# A Nanobody on a Helical Face of a Flavobacterium DUF4142 Protein

The target is a DUF4142 domain-containing protein from *Flavobacterium*.

Target sequence: MLLGAALITMTLGATSCKDNKETDPTEVAEEQNEAKFEDTNEAKEEDAEYFVFAADLNMKEIELAKLAQQKSTNAEVRAFAEILFNDHTKAMEDLKKNAELKNISLPTALSEDGKEVYDKLSKEKTEDFDKKYVDMMVDGHEEAVKKMEKASEEANDEEIKMWAADMLPTLKTHYNEAVRLQDLIKEMK

Starting nanobody, with residues numbered sequentially along the chain: DVQLVESGGGLVQPGGSLRLSCAASGRPLRRYMTGWFRQAPGKEREFVVAIDVFDDTSDAVSLEGRFTISRDNAKNTVYLQINSLRPEDTAVYYCASVRAYLDRRVYEEGDFDYWGQGTLVTVSS

In silico complex, binder last:
């Protein structure tokens, strides 16, 4: 048992997964919120997760939009990326103001998942870039709408419910435009 | 793009229940708003219920909540559950889809691009 534990310890010594978790900006923000609220306002701790999600989303969308404005060879895709950049920048600014008022910690850098998505897109060949970007925008905005709908219905704080509901029209508009571009790119083949 | 096939229609007794299926092929329904319409003999096709791409549902108020829509993405199928069936529910029921989000409470035929062939529901009197 001790020898088996030593071998397991040597294997566990390559704790790359643990190091990843400990340095992930969303996990850091969640730990900060837990420390602030776990013993005094558990409902606010739960609600803070929606803000952490939205912050990571907005930062990811901003970075992907910048990349698309630089690399896309399709004028409509670049125009969409500019809209996404502007709208998610404004959404991030509004989120920061709301988080400050509620003493909620936000991540200040992309999650590991957000970095991975960015890296994958940055490596796409010119001829595949627009399809990949637009596909990411469809999938990402579907997830964002579903999360904000959940927040608007289930958050404990009424102001957080309203904040989530207020984001929905813009996110749904982004989704529809992403789908339209997805179809446009398919037809250009 | 997407092909829709309805099934599950038939003869049912008043007060009974029935589940209709709309099986899709060609494209995943999770990217489509899907709705049910019905057409009684001699009447125009009317909206029954829809589920959008975000899983939000809408139904015709006159149907008093007796009609429930659901989607099973693994089976690429949308269902219509009809409860407390009445003779006036006798109609051909159609499944329809469109690849978009439409911000409406009540939908019309023109909102949908793809249609199935219909399945007949007869409620005995």
């Amino acid at each position: 048992m001790l020898l088996g534990a030593a071998l397991i310890t040597m294997t566990l010594g390559a704790t790359s997964c643990k190091d990843n978790k400990e340095t992930d900006p969303t996990e850091v923000a969640e730990e900060q919120n837990e420390a602030k609220f776990e013993d005094t306002n558990e409902a606010k701790e739960e609600d803070a997760e929606y803000f952490v999600f939205a912050a990571d989303l907005n930062m990811k969308e901003i970075e992907l939009a910048k990349l698309a404005q630089q690399k896309s060879t399709n004028a409509e895709v670049r125009a969409f990326a500019e809209i996404l950049f502007n709208d998610h920048t404004k959404a991030m600014e509004d989120l920061k103001k709301n988080a400050e008022l509620k003493n909620i910690s936000l991540p200040t850098a992309l999650s590991e998942d957000g970095k991975e998505v960015y890296d994958k897109l940055s490596k796409e060949k010119t001829e595949d870039f627009d399809k990949k970007y637009v596909d990411m925008m469809v999938d990402g905005h579907e997830e964002a709408v579903k999360k904000m709908e959940k927040a608007s219905e289930e958050a404990n704080d009424e102001e957080i419910k309203m904040w989530a509901a207020d984001m929905l029209p813009t996110l749904k508009t982004h989704y529809n435009e992403a789908v339209r571009l997805q179809d446009l790119i398919k037809e250009m083949k | 793009d997407v092909q829709l096939v309805e099934s599950g229609g038939g003869l049912v007794q008043p007060g009974g229940s029935l589940r209709l299926s709309c099986a899709a092929s060609g494209r995943p329904l999770r990217r489509y708003m899907t709705g049910w319409f019905r057409q009684a003999p001699g009447k125009e096709r009317e909206f029954v219920v829809a589920i959008d791409v975000f899983d939000d549902t809408s139904d015709a108020v006159s149907l008093e909540g007796r009609f429930t829509i659901s989607r099973d993405n693994a089976k690429n199928t949308v269902y219509l559950q009809i409860n407390s069936l009445r003779p006036e529910d006798t109609a051909v029921y159609y499944c329809a889809s469109v690849r978009a989000y439409l911000d409406r409470r009540v939908y019309e035929e023109g909102d949908f691009d793809y249609w199935g062939q219909g399945t007949l529901v007869t409620v005995s009197s």

Every structure and every outcome below is computed, not measured: the rankings reflect how favorably a model judges each modelled interface, and whether any of these designs binds in reality is unknown.

## R31W and Y101N

Combining R31W in the first CDR loop with Y101N in the third gives a predicted loss, and the starting design stays the reference. In that reference, the binder's Arg31 forms salt bridges with the target's Asp139 and Glu142. Its Tyr101 lies against the target's Lys172, while the Tyr101 backbone hydrogen-bonds to Asn176. The model cannot place either new side chain reliably, so no replacement contacts can be read. A likely reason for the loss is that tryptophan has no positive charge to offer two acidic residues, but asparagine also removes an aromatic ring, and this design cannot separate the two effects.

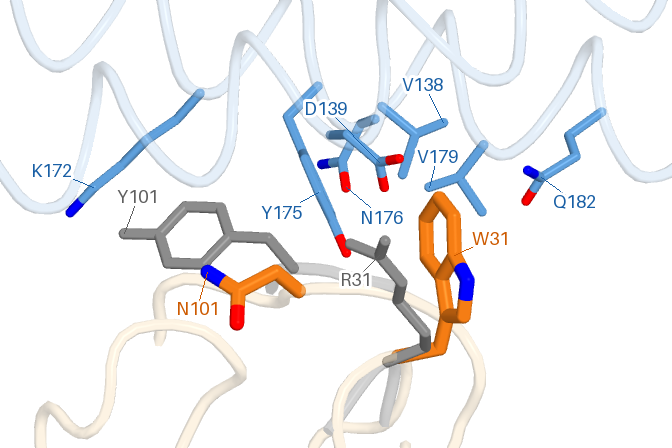
With old side chains in gray, new ones in orange and target residues in blue, R31W and Y101N are laid onto the reference's pose near the target's Asp139, Lys172, Tyr175 and Asn176. Throughout, dashed lines are the polar contacts of just the one model drawn; the text counts only contacts that most of the models share.

## V53F

The mutation V53F, in the second CDR loop, ranks worse than the reference and is not kept. Val53 of the binder makes a nonpolar contact with the target's Tyr175. Phenylalanine is also nonpolar, and might seem a natural partner for a tyrosine, yet the model finds no dependable position for it. Its much larger ring may simply be too big for the space that valine occupies.

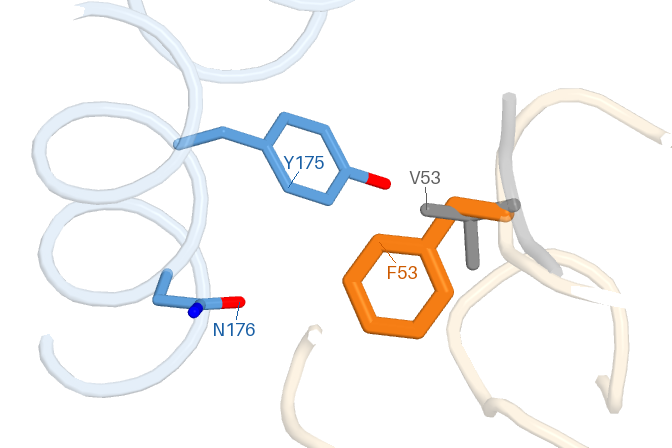
V53F is shown beside the target's Tyr175 and Asn176.

## Y101F

With Y101F, the predicted ranking is essentially unchanged, so the reference stays in place. This mutation removes only the hydroxyl group from the binder's Tyr101. Phe101 still rests against the target's Lys172, and its backbone still hydrogen-bonds to Asn176. Nearby, the binder's Arg99 adds a close contact with the target's Asp183, though without any benefit in rank. The even result suggests that the aromatic ring, which both residues share, matters more here than the hydroxyl.

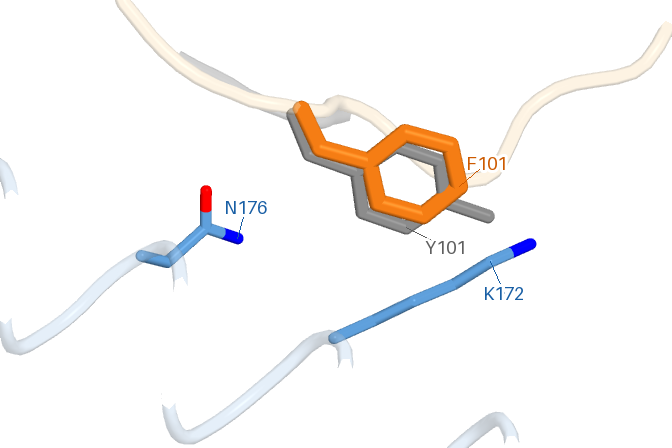
Y101F is shown with the target's Lys172 and Asn176.

## R99I

A predicted loss follows from R99I, in the third CDR loop, and the reference is retained. The binder's Arg99 does several jobs at once: it lies along the target's Val179, hydrogen-bonds to Gln182 and forms a salt bridge with Asp183. Isoleucine could in principle satisfy the valine, but it has neither the charge nor the polarity for the other two. That probably explains the drop, although the new side chain's own position is too uncertain to interpret.

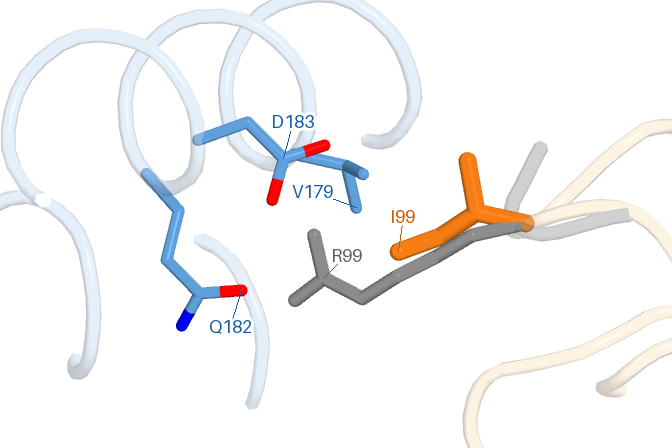
R99I is laid onto the reference's pose, with the target's Val179, Gln182 and Asp183 drawn.

## F54M

The design carrying F54M ranks worse, leaving the reference as it was. Phe54, in the binder's second CDR loop, touches four target residues: Glu142, Val145, Lys172 and Tyr175. Methionine is nonpolar and fairly long, but it is not aromatic, and the model does not settle on a placement for it. The loss of the ring is the simplest inference.

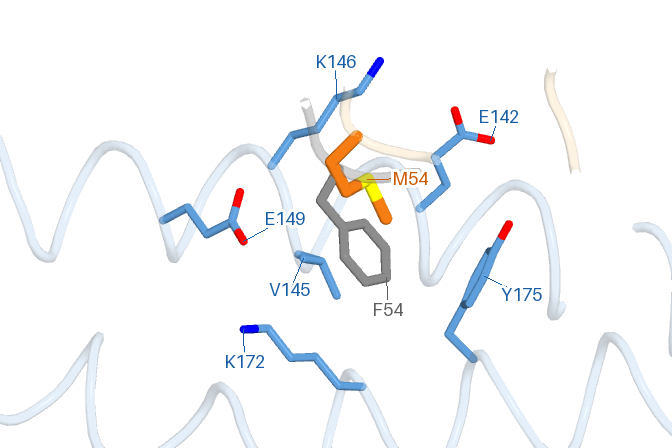
F54M is shown among the target's Glu142, Val145, Lys172 and Tyr175.

## F54L

Leucine at the same position, F54L, also brings a predicted loss and is set aside. The reference's Phe54 keeps its contacts with the target's Glu142, Val145, Lys172 and Tyr175; for Leu54, no trustworthy contacts emerge. Like methionine, leucine is nonpolar but has no ring, so greasiness alone does not seem to be enough at this position.

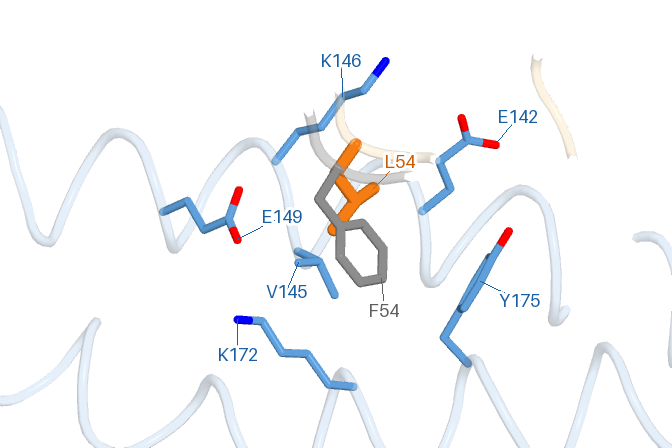
F54L is shown among the target's Glu142, Val145, Lys172 and Tyr175.

## V53R

Returning to the binder's Val53, the mutation V53R ranks worse than the reference, which carries on unchanged. The small nonpolar contact with the target's Tyr175 is replaced by a long, positively charged side chain whose position the model leaves unresolved. Arginine is both bulkier and far more polar than valine, and either property could plausibly count against it.

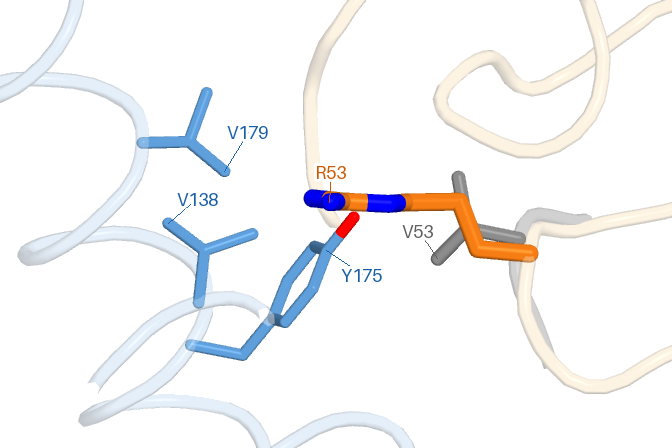
V53R is laid onto the reference's pose near the target's Val138, Tyr175 and Val179.

## R99S

R99S is predicted to be a step down, so Arg99 remains in the reference. Serine is small and uncharged. It can form hydrogen bonds, but it cannot form the salt bridge that the binder's Arg99 makes with the target's Asp183, and it offers little surface to Val179. No reliable pose shows what Ser99 does instead. Isoleucine and serine differ in size and polarity, but both lack a positive charge, which makes charge the likeliest common cause.

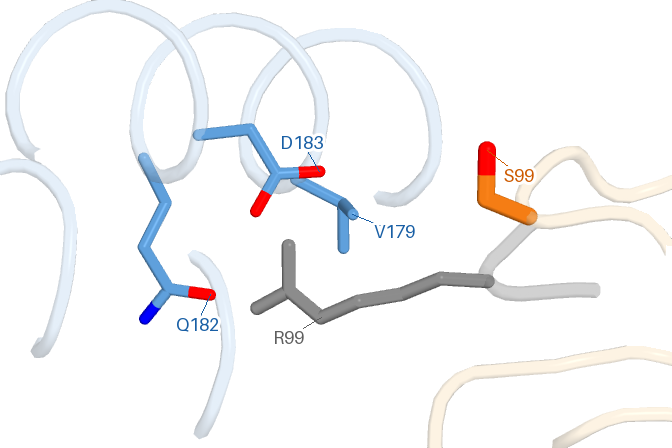
R99S is shown with the target's Val179, Gln182 and Asp183.

## V53A

The mutation V53A, which trims the binder's Val53 instead of enlarging it, also ranks worse, and the reference holds. Alanine stays nonpolar but has less surface to set against the target's Tyr175, and the model gives it no clear placement. Together with the larger phenylalanine and arginine, this result suggests a position that suits a nonpolar side chain of about valine's size.

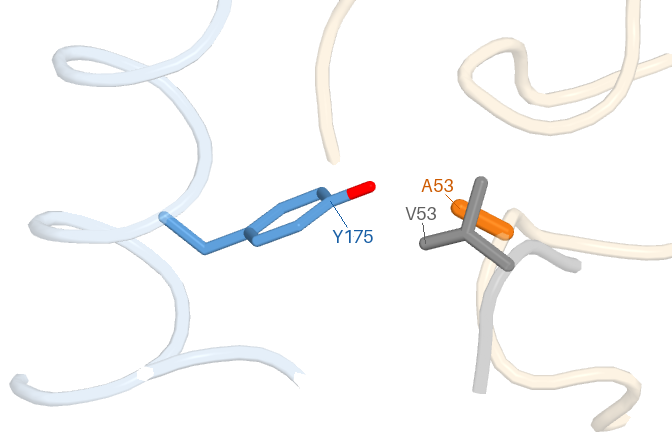
V53A is shown beside the target's Tyr175.

## A100G

A predicted gain comes with A100G, in the third CDR loop, and this design becomes the new reference. The contact at the position itself hardly differs: both Ala100 and Gly100 only graze the target's Asn176. The changes appear in neighboring binder residues. Arg27 now forms a salt bridge with the target's Asp183, and Arg99 gains a close contact with the same residue. Glycine's smaller size may let the surroundings adjust, but that is a tentative reading, since the mutated residue's own contact explains nothing.

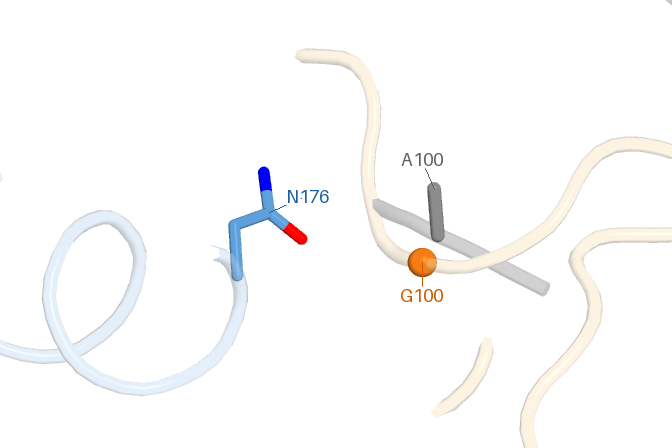
A100G is shown next to the target's Asn176.

## Y101T

Against the new reference, Y101T is a large predicted loss and is not carried forward. The binder's Tyr101 now hydrogen-bonds to the target's Lys172 as well as lying against it, and its backbone still bonds to Asn176. Threonine keeps a hydroxyl but loses the ring, and its position cannot be modelled with confidence. The result fits the idea that the hydroxyl cannot stand in for the aromatic surface.

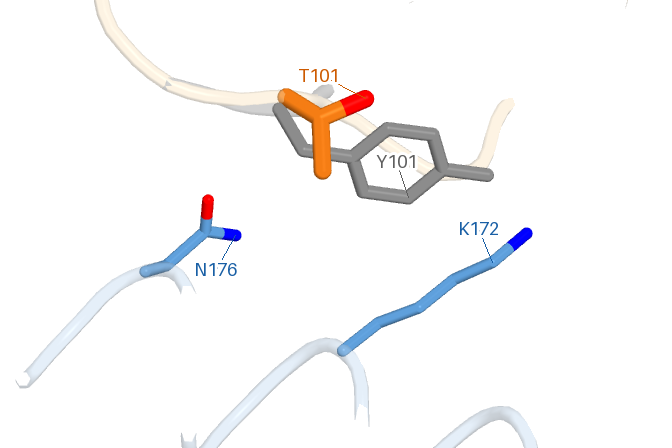
Y101T is shown with the target's Lys172 and Asn176.

## D56N

D56N, in the second CDR loop, ranks better and replaces the previous reference. The binder's Asp56 sits close to the target's Glu149, placing two negative charges near each other. Asparagine is similar in size but neutral, and it hydrogen-bonds to Glu149. Removing a repulsion while gaining a polar contact is a sensible explanation for the improvement.

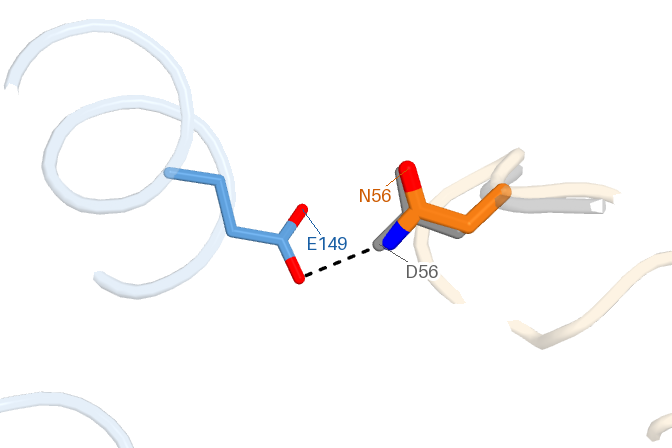
D56N is shown facing the target's Glu149.

## D55R

One position earlier in the same loop, D55R causes a large predicted loss, and the reference, now with Asn56, stands. The binder's Asp55 forms a salt bridge with the target's Lys146. Arginine reverses the charge, so attraction would probably give way to repulsion, though its actual placement is unclear. Neighboring acidic residues in the binder can thus have opposite value, depending on the charge each one faces.

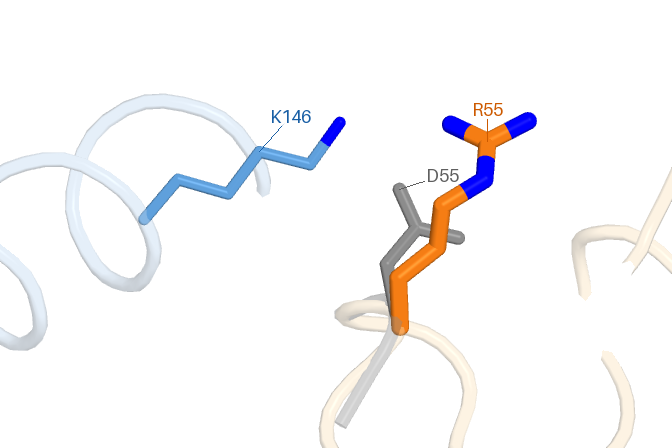
D55R is shown facing the target's Lys146.

## Y101V

Y101V falls far below the reference in the predicted ranking and is dropped. The binder's Tyr101 gives up its side-chain contacts with the target's Lys172, and the model offers no dependable view of Val101. Valine is nonpolar and threonine is polar, yet both fare badly. What they share is the absence of an aromatic ring, whereas phenylalanine, tested in the earlier starting design, holds level.

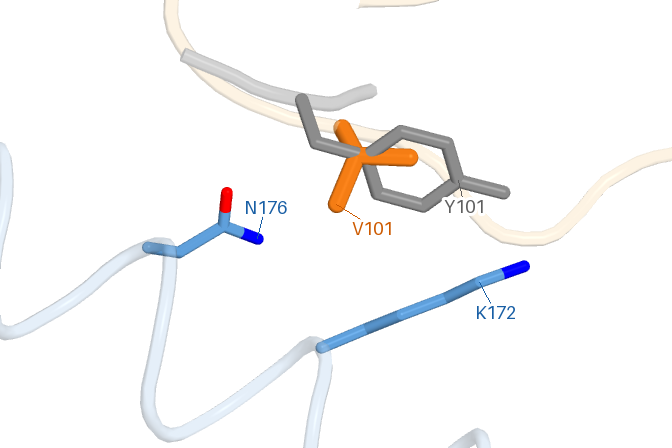
Y101V is shown with the target's Lys172 and Asn176.

## N56H

Histidine in place of the new asparagine, N56H, produces a large predicted loss, and Asn56 stays in the reference. The binder's Asn56 hydrogen-bonds to the target's Glu149. Histidine can also form hydrogen bonds, so polarity alone does not account for the result. Its bulkier ring may fit poorly here, but with no reliable pose this remains a guess.

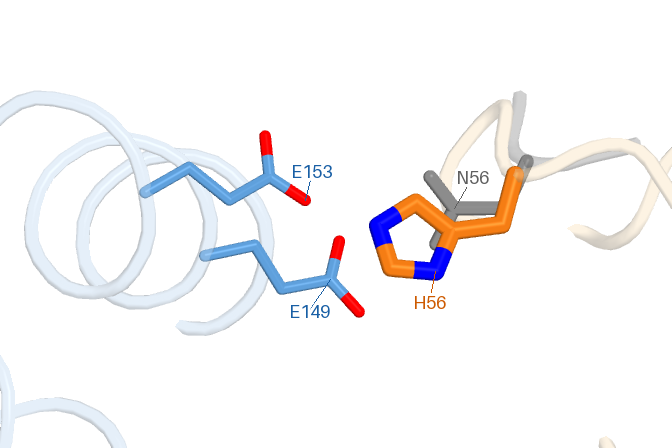
N56H is shown near the target's Glu149 and Glu153.

## R30K and M33L

Two mutations in the first CDR loop, R30K and M33L, together give a predicted gain, and the pair is carried forward. The binder's Arg30 forms salt bridges with the target's Asp139 and Glu142; Lys30 keeps the positive charge but only the bridge to Glu142. Residue 33 has no steady contact with the target, either as methionine or as leucine. The listed contacts therefore do not explain the improvement, and neither mutation can be given the credit.

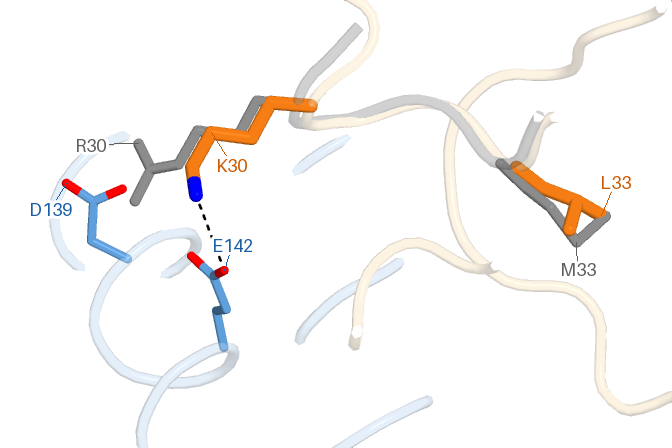
R30K and M33L are shown with the target's Asp139 and Glu142.

## The final design

This last reference is the overall best, and it ranks far better than the starting design. It combines A100G, D56N, R30K and M33L, and its predicted interface is confident.

Final nanobody sequence: DVQLVESGGGLVQPGGSLRLSCAASGRPLKRYLTGWFRQAPGKEREFVVAIDVFDNTSDAVSLEGRFTISRDNAKNTVYLQINSLRPEDTAVYYCASVRGYLDRRVYEEGDFDYWGQGTLVTVSS

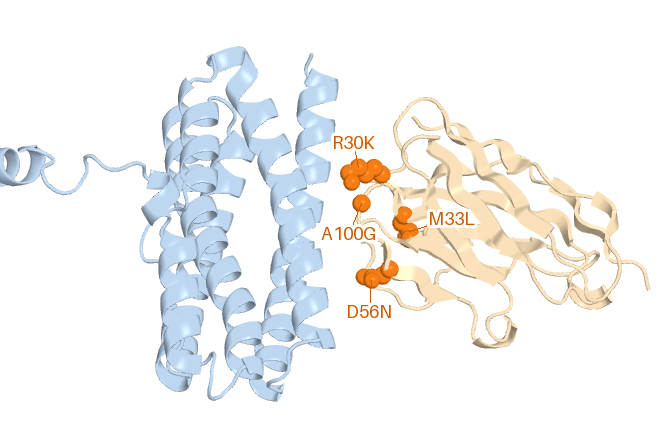
The whole final complex is shown with the target in pale blue, the binder in pale orange and the side chains that differ from the start as orange spheres.

## What this target wants from a binder

The predictions favor a binder that matches the charges on this helical face and places a few well-sized nonpolar and aromatic side chains between them.

Positive charge suits the acidic residues. Arg99 is the best supported case, since both uncharged replacements rank worse. Lys30 and Arg31 bridge to target acids too, but the evidence there is weaker because their mutations were tested only in pairs. Negative charge belongs at Asp55, opposite Lys146. At position 56, near Glu149, a neutral asparagine is favored over both aspartate and histidine.

Phe54 appears to need its aromatic ring, as methionine and leucine both fall short. Position 101 also favors an aromatic residue: phenylalanine matches tyrosine in the starting design, while threonine and valine do much worse in the later one. Val53 seems to call for a modest nonpolar side chain, neither smaller nor much larger. Glycine at position 100 is favored over alanine, for reasons the contacts only hint at.

The main things to avoid are like charges facing each other, the loss of Arg99's charge, and the assumption that any nonpolar residue can replace an aromatic one.